Nineteen mutants of a minibinder against a single-stranded DNA-binding protein

The target is the single-stranded DNA-binding protein from Candidatus Cloacimonadota, or possibly one domain of it.

Target sequence: MSEIRLPSINRVLITGRLTADPNLNFTPDGVPVLNFRIASDRGYKDREGNWQKTVAFVSVSIWREQAERLAEVLHKGSAVFVEGRLQSRSWEIEGQKRNIVEISAWRIQNLQKVTVEVKEEAKEQEEISEAETQPPDDDLPF

Starting binder: QSRRELFRFLYRRLSPRMRRHFYRYYRRLRRYGVSPERIRRKLQRLVRAYRQGASQPEIMKMFFQMLREAYREANQ

Predicted structure:
Amino acid sequence: MSEIRLPSINRVLITGRLTADPNLNFTPDGVPVLNFRIASDRGYKDREGNWQKTVAFVSVSIWREQAERLAEVLHKGSAVFVEGRLQSRSWEIEGQKRNIVEISAWRIQNLQKVTVEVKEEAKEQEEISEAETQPPDDDLPF
Amino acid sequence: QSRRELFRFLYRRLSPRMRRHFYRYYRRLRRYGVSPERIRRKLQRLVRAYRQGASQPEIMKMFFQMLREAYREANQ
Repeated sequence: MSEIRLPSINRVLITGRLTADPNLNFTPDGVPVLNFRIASDRGYKDREGNWQKTVAFVSVSIWREQAERLAEVLHKGSAVFVEGRLQSRSWEIEGQKRNIVEISAWRIQNLQKVTVEVKEEAKEQEEISEAETQPPDDDLPF
Repeated sequence: QSRRELFRFLYRRLSPRMRRHFYRYYRRLRRYGVSPERIRRKLQRLVRAYRQGASQPEIMKMFFQMLREAYREANQ
């Protein structure tokens, strides 16, 4: 008897607010990554029918062009929508193994500054296209 | 050293992908209204860090932090 094959379903949709300013880093080969943590509130009714609130704290990473763009505008308290998948990260500190589960995001939207962010994205895309079609450094000070 | 000389020093030593980020950050500082002299001083700090052994990712993180500070000042 062969083992059961599980469907490959892993998708997360969540909203929350950043608990601190996000952390932008680069890999040795220049790929940007943004890491931050959100607090996501959820209401529920308790056993007696009273509304209560619980908070989930979730770590989020996002890569490449979105990482840089979001790192510039996101800050502690920013409200965001996050779409991605759960991913485990492991490392060792002084012989002790650490595990966390985080969201590896492919879509993040800044809910508090959408109008400003959309403006900046359009301008940034225009500049990137322009740079890609022109010789490098033509408009640099050297 | 001039702003141009400092920019070129770092730019020529960065990988192609990091050059694109570096150039974009430089352009964004100008857009946020950072004066040429303030940009020169920022670049000077980056060059000093590089000469003291900072890696390319560390240089880029430092430059981004300067950009983020400029953004916050422009949007207060």

All structures here are computed, and every effect on binding is inferred from those models rather than measured.

1. The first mutant changes R to K at position 30 and R to N at position 68 of the starting binder, our initial reference. Binder R30, in helix 2, only grazes target D139, while R68, in helix 4, forms a salt bridge with target D21 and hydrogen bonds to the backbone of target A71 and L74. The pair is predicted to be deleterious, and no reliable binding pose emerges. Asparagine is short and uncharged, so it probably cannot replace arginine's links.

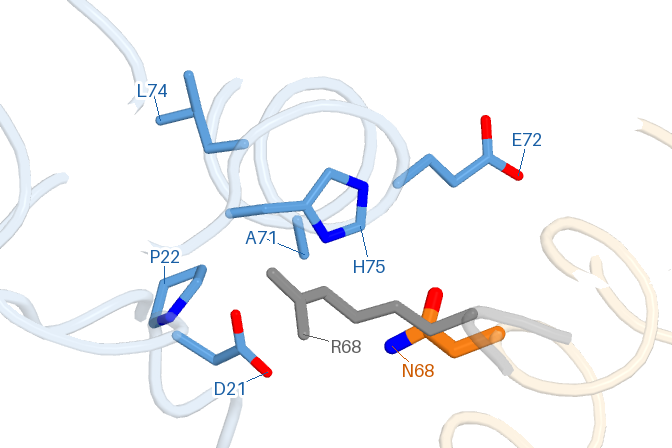
R to N at binder position 68 near target D21, A71 and L74, with the old side chain gray, the new one orange and target residues blue. The close-ups each come from a single predicted structure, whose polar contacts are dashed; some don't hold up in repeat predictions, and the text doesn't count them.

2. Next come R to Q at position 3 and M to F at position 18. Binder R3, in helix 1, brushes target P141, and M18, in helix 2, rests against target G30. The modelled interaction gets much stronger, and this mutant becomes the reference. Q3 makes no lasting contact, but F18 reaches target F26 and P28 as well as G30. A broad aromatic ring plausibly covers this nonpolar patch better, although the edits are not tested separately.

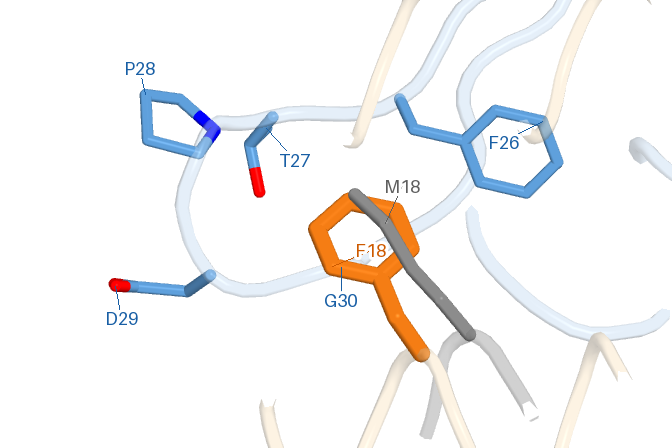
M to F at binder position 18, beside target F26, P28 and G30.

3. This mutant has F to L at position 18 and Y to K at position 26, both in helix 2. Binder F18 covers target F26, P28 and G30, and Y26 lies against target P141. The predicted effect is deleterious. L18 keeps target F26 and G30 but loses P28, and K26 touches target F142 instead of P141. Giving up two rings may leave less surface buried.

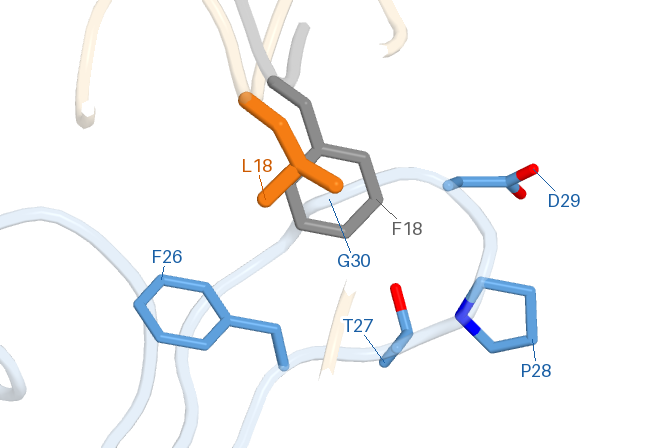
F to L at binder position 18, beside target F26, P28 and G30.

4. Both edits here are in helix 4: F to Y at position 64 and R to K at position 68. Binder F64 sits against target L24, A71 and E72, and R68 links target D21 with the backbone of A71 and L74. The modelled interaction weakens. Y64 gains a hydrogen bond to the target A71 backbone but loses E72, while K68 hardly reaches target D21. Charge alone seems insufficient at 68, perhaps because arginine's branched tip can engage several partners at once.

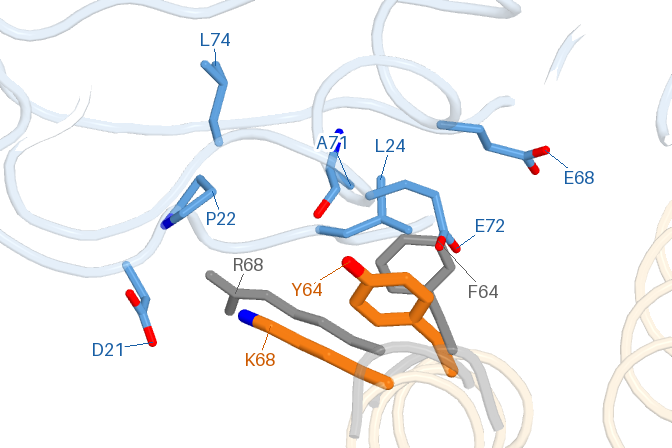
F to Y at binder position 64 and R to K at position 68, with target D21, L24, A71, E72 and L74.

5. Take Y to L at position 25 with K to E at position 61. Binder Y25, in helix 2, contacts target F26 and hydrogen bonds to target E68; K61, in helix 4, hydrogen bonds to target N23 and N25. This is predicted to be strongly deleterious, with no trustworthy pose. Neither new side chain can normally donate a hydrogen bond, which may be the problem.

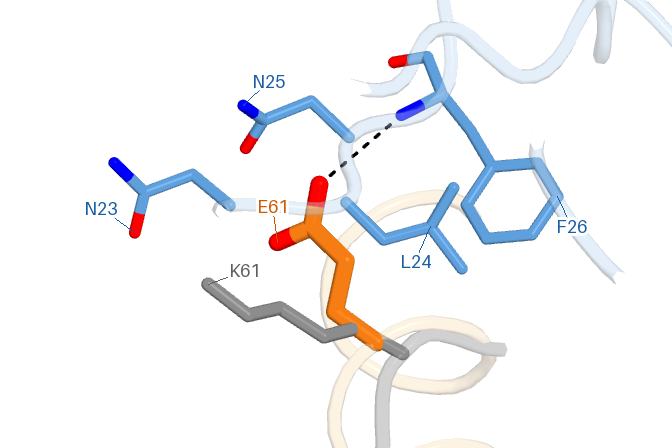
K to E at binder position 61, near target N23, N25 and F26.

6. Now the edits are R to E at position 28 and K to Q at position 61. Binder R28, in helix 2, pairs with target E72, and K61 bonds to target N23 and N25. The modelled interaction becomes far weaker, and the binder's placement is uncertain. Glutamate at 28 would likely repel target E72, so this says little about whether glutamine alone could serve at 61.

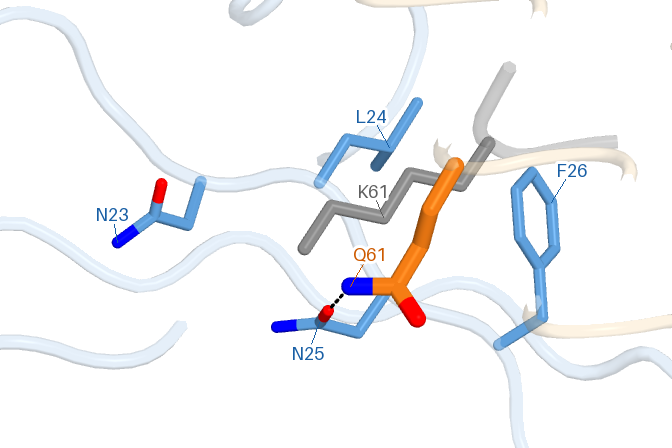
K to Q at binder position 61, near target N23, N25 and F26.

7. This mutant combines F to L at position 22 and F to H at position 64. Binder F22, in helix 2, has no persistent target contact, while F64 meets target L24, A71 and E72. The combination is predicted to be beneficial and becomes the reference. L22 stays off the interface. H64 keeps the old contacts and adds a hydrogen bond to the backbone of target E68. A compact, polar ring may suit this partly acidic site, though L22 could contribute indirectly.

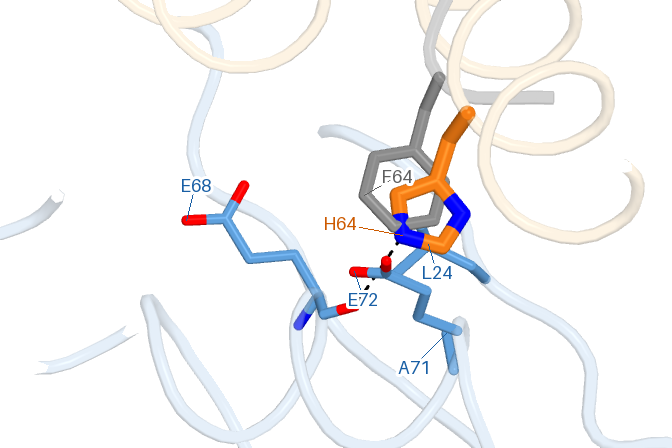
F to H at binder position 64, among target L24, E68, A71 and E72.

8. Here K to E at position 61 accompanies R to L at position 72. Binder K61 bonds to target N23 and N25 and touches F26, while R72, in helix 4, forms a salt bridge with target D21. A much weaker interaction is predicted, without a dependable pose. The mutant removes positive charge and adds negative charge facing an acidic surface, a likely mismatch.

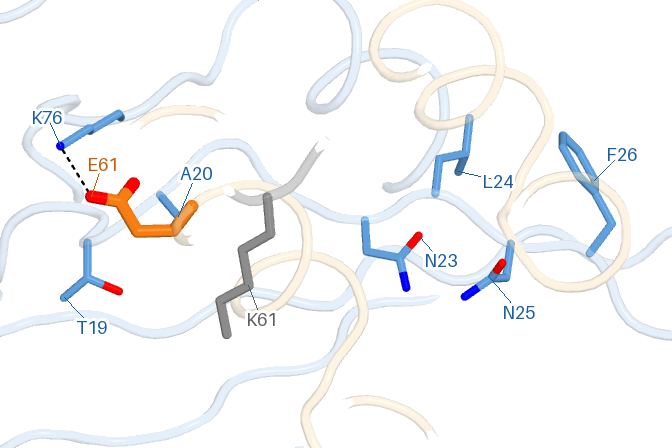
K to E at binder position 61, with target N23, L24, N25 and F26.

9. Helix 2 receives R to H at position 20 and Y to E at position 25. Binder R20 has no consistent partner in this reference, whereas Y25 lies against target F26 and bonds to target E68. The prediction is strongly deleterious, and the model settles on no convincing pose. Glutamate at 25 would remove the ring and put like charges together, which could explain it.

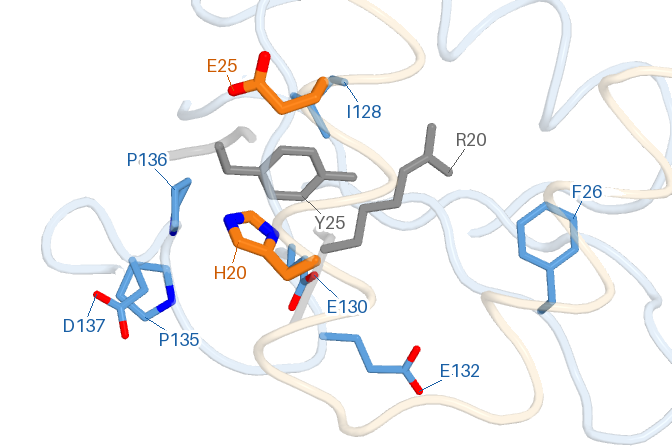
R to H at binder position 20 and Y to E at position 25, with target F26, I128 and E132.

10. The edits are Q to A at position 3 and Y to V at position 23. Binder Q3 now touches target F142, and Y23, in helix 2, skims target A131. The modelled interaction gets stronger, so both edits carry forward into the new reference. A3 only grazes target P141, but V23 meets target P136, and binder Y26 gains contact with target D139. Smaller side chains may let the target's tail settle more comfortably.

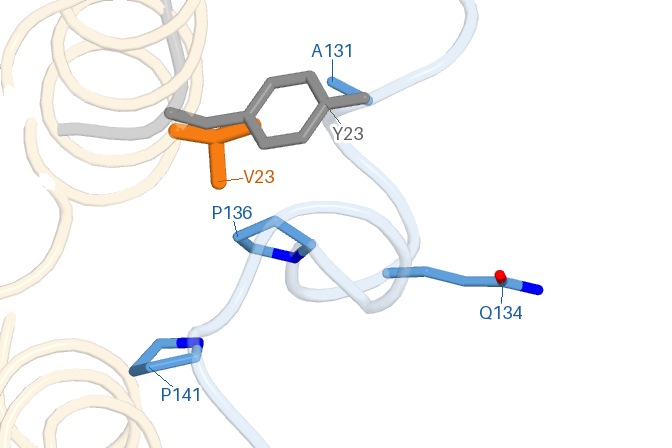
Y to V at binder position 23, near target A131, P136 and P141.

11. Consider Y to Q at position 11 with Y to P at position 32. Binder Y11, in helix 1, has no regular target contact; Y32, in helix 2, leans on target E72 and hydrogen bonds to it. Together they are predicted to be strongly deleterious. Neither new residue holds the target, the pose shifts, and binder R17 loses contact with target D29 and V31. Proline removes the hydroxyl and may also distort the helix.

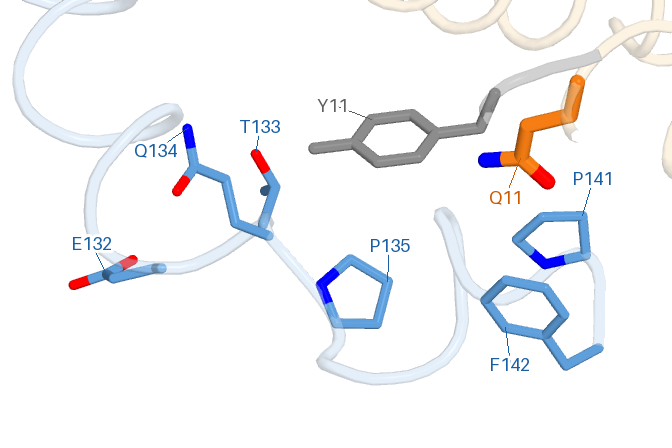
Y to Q at binder position 11, with target P135, P141 and F142.

12. This mutant makes A to V at position 3 and R to K at position 30. Binder A3 and R30 only brush target P141 and D139, respectively. The modelled interaction gets weaker. Yet V3 now sits against target P141, and K30 bonds to the target D139 backbone, so the local contacts do not explain the result. Binder R31 does lose its salt bridge with target E127, which may outweigh those gains.

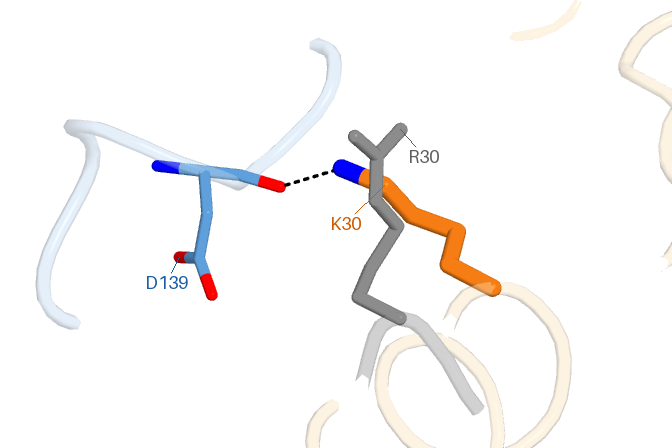
R to K at binder position 30, beside target D139.

13. In helix 4, the edits are P to T at position 57 and L to R at position 67. Binder P57 rests on target F26, and L67 on target E72. The predicted result is strongly deleterious, with no credible pose. Although arginine might seem a good partner for target E72, it could crowd the site, and threonine may match the target F26 ring less well than proline.

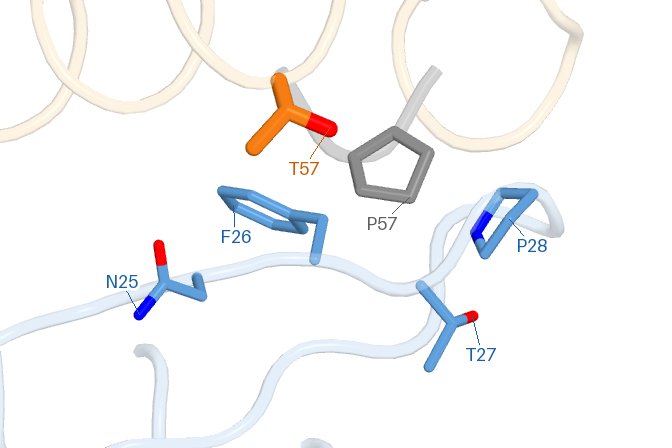
P to T at binder position 57, near target F26 and P28.

14. Next are R to P at position 31 and H to N at position 64. Binder R31, in helix 2, forms a salt bridge with target E127; H64 contacts target L24, A71 and E72 and bonds to the E68 backbone. The modelled interaction weakens greatly, and the pose is unreliable. Proline removes a charge and probably disrupts the helix, while asparagine offers less packing surface than histidine.

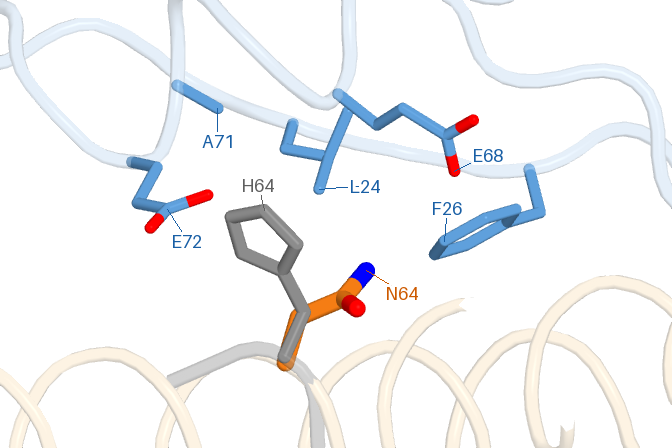
H to N at binder position 64, with the mutant laid onto the reference pose near target L24, E68, A71 and E72.

15. This one pairs R to V at position 20 with Y to N at position 32. In the current reference, binder R20 forms a salt bridge with target E132, and Y32 bonds to target E72. The edits are predicted to be highly deleterious. Neither replacement keeps a stable target contact. Valine has no charge, and asparagine, though polar, is presumably too short to stand in for tyrosine.

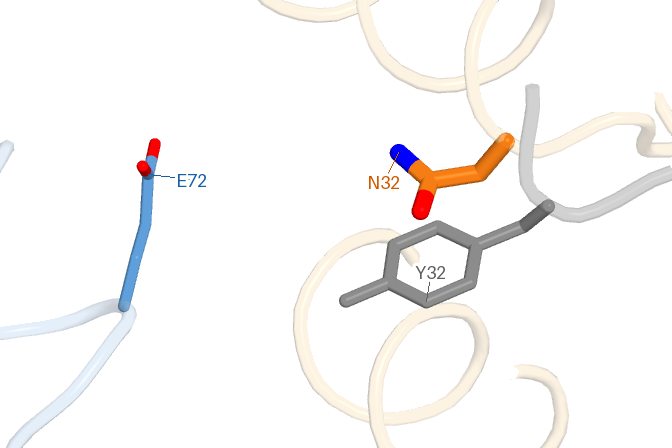
Y to N at binder position 32, beside target E72.

16. Now take P to I at position 57 and L to E at position 67, where the old binder residues touch target F26 and E72, respectively. A far weaker interaction is predicted, and the binder cannot be placed with confidence. Glutamate would face a like charge. Since mutant 13 fares similarly with the opposite charge, the sites may favor leucine's nonpolar shape at 67, proline at 57, or both.

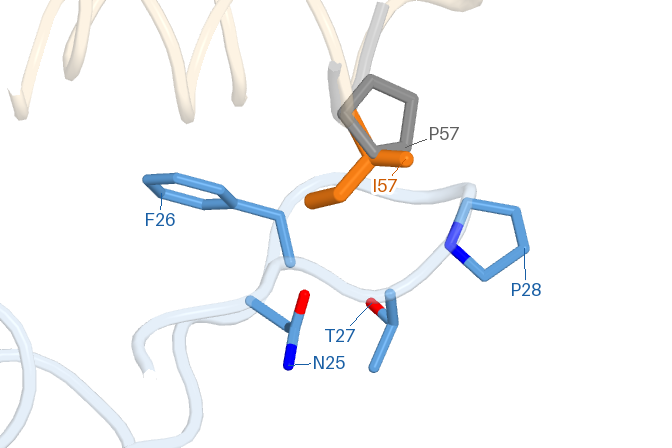
P to I at binder position 57, with the mutant laid onto the reference pose near target F26 and P28.

17. The edits here are R to F at position 20 and L to G at position 67. Binder R20 pairs with target E132, and L67 lies against target E72. The prediction is strongly deleterious. Both positions lose their contacts, and binder Y32 no longer rests against target E72. Phenylalanine cannot form the salt bridge, and glycine probably leaves a gap and loosens helix 4.

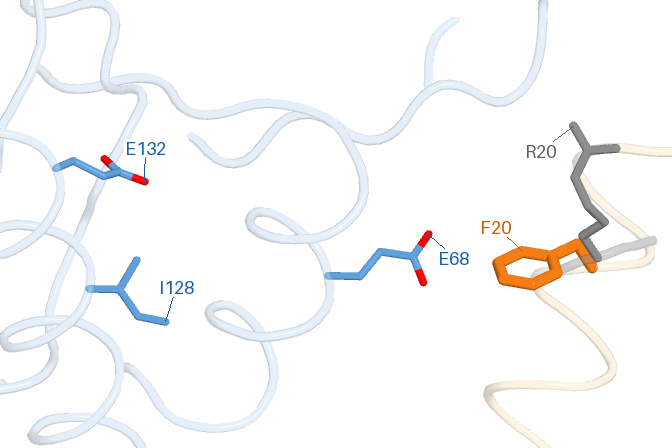
R to F at binder position 20, with target E68, I128 and E132.

18. This mutant combines F to L at position 18 and R to K at position 30. Binder F18 covers target F26 and G30, while R30 grazes target D139. The modelled interaction gets much weaker, with no dependable pose. Leucine may cover the patch less well, but the contacts hardly explain so large a drop. Each edit appears only in mutants predicted to be deleterious, though never alone.

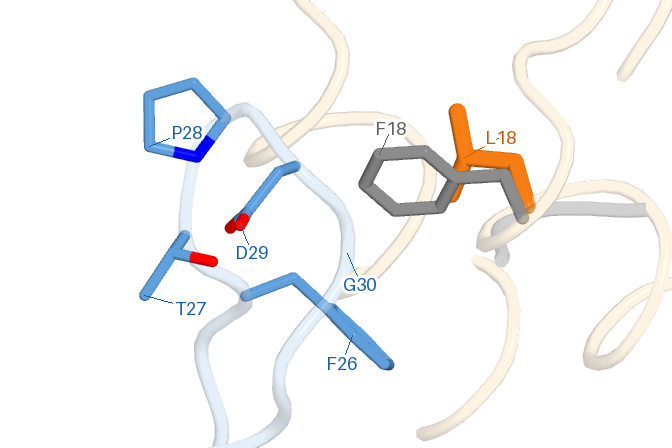
F to L at binder position 18, with the mutant laid onto the reference pose near target F26, P28 and G30.

19. Here the edits are R to K at position 28 and R to E at position 68. Binder R28 pairs with target E72, and R68 holds target D21 and the backbone of A71 and L74. This mutant is predicted to be strongly deleterious. K28 preserves its salt bridge, but the binder's new E68 merely touches target A71 and E72. Losing arginine's bonds and adding a negative charge among acidic residues is the likelier cause.

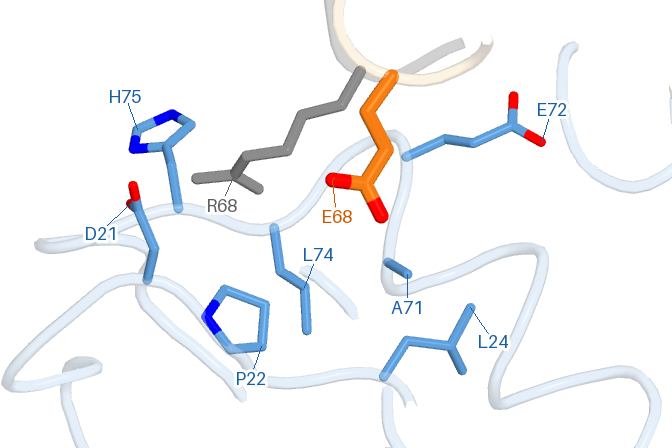
R to E at binder position 68, with target D21, A71, E72 and L74.

The best design overall is mutant 10, whose interface is confidently modelled and whose predicted interaction is much stronger than the starting binder's. It carries R to A at position 3, M to F at 18, F to L at 22, Y to V at 23 and F to H at 64.

Final binder: QSARELFRFLYRRLSPRFRRHLVRYYRRLRRYGVSPERIRRKLQRLVRAYRQGASQPEIMKMFHQMLREAYREANQ

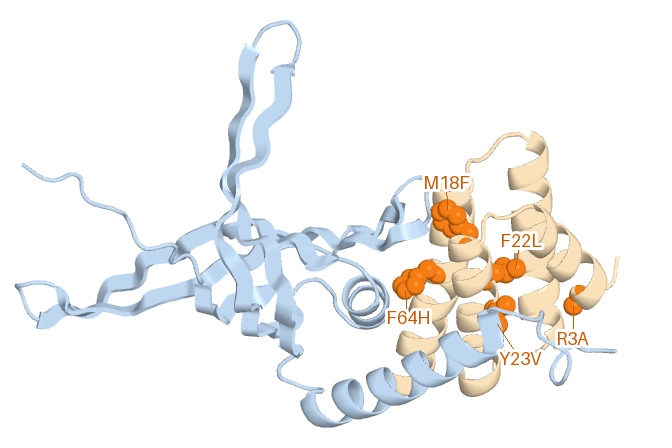
The final complex, with the target pale blue, the binder pale orange and the side chains that differ from the start as orange spheres.

Because every mutant carries two edits, preferences at single positions remain inferences. The predictions favor an interface carried by helices 2 and 4, with nonpolar and aromatic surface around target F26, supplied by binder F18, H21, Y25, P57 and M60. Around target E68 and E72, they favor rings that also donate hydrogen bonds, namely binder Y25, Y32 and H64, with nonpolar L67 alongside. Smaller residues at binder positions 3 and 23 appear to suit the target's tail.

The models also favor positive side chains facing the target's acidic residues: binder R20, R24, R28 and R31 meet target E132, E68, E72 and E127, respectively. Binder K61 bonds to target N23 and the L24 backbone, and position 68 seems to need arginine specifically, to join target D21 with the nearby backbone. The predictions argue against glutamate on the binding face, proline or glycine at the helical contact positions 31, 32 and 67, and replacing the binder's hydrogen-bonding rings with shorter side chains.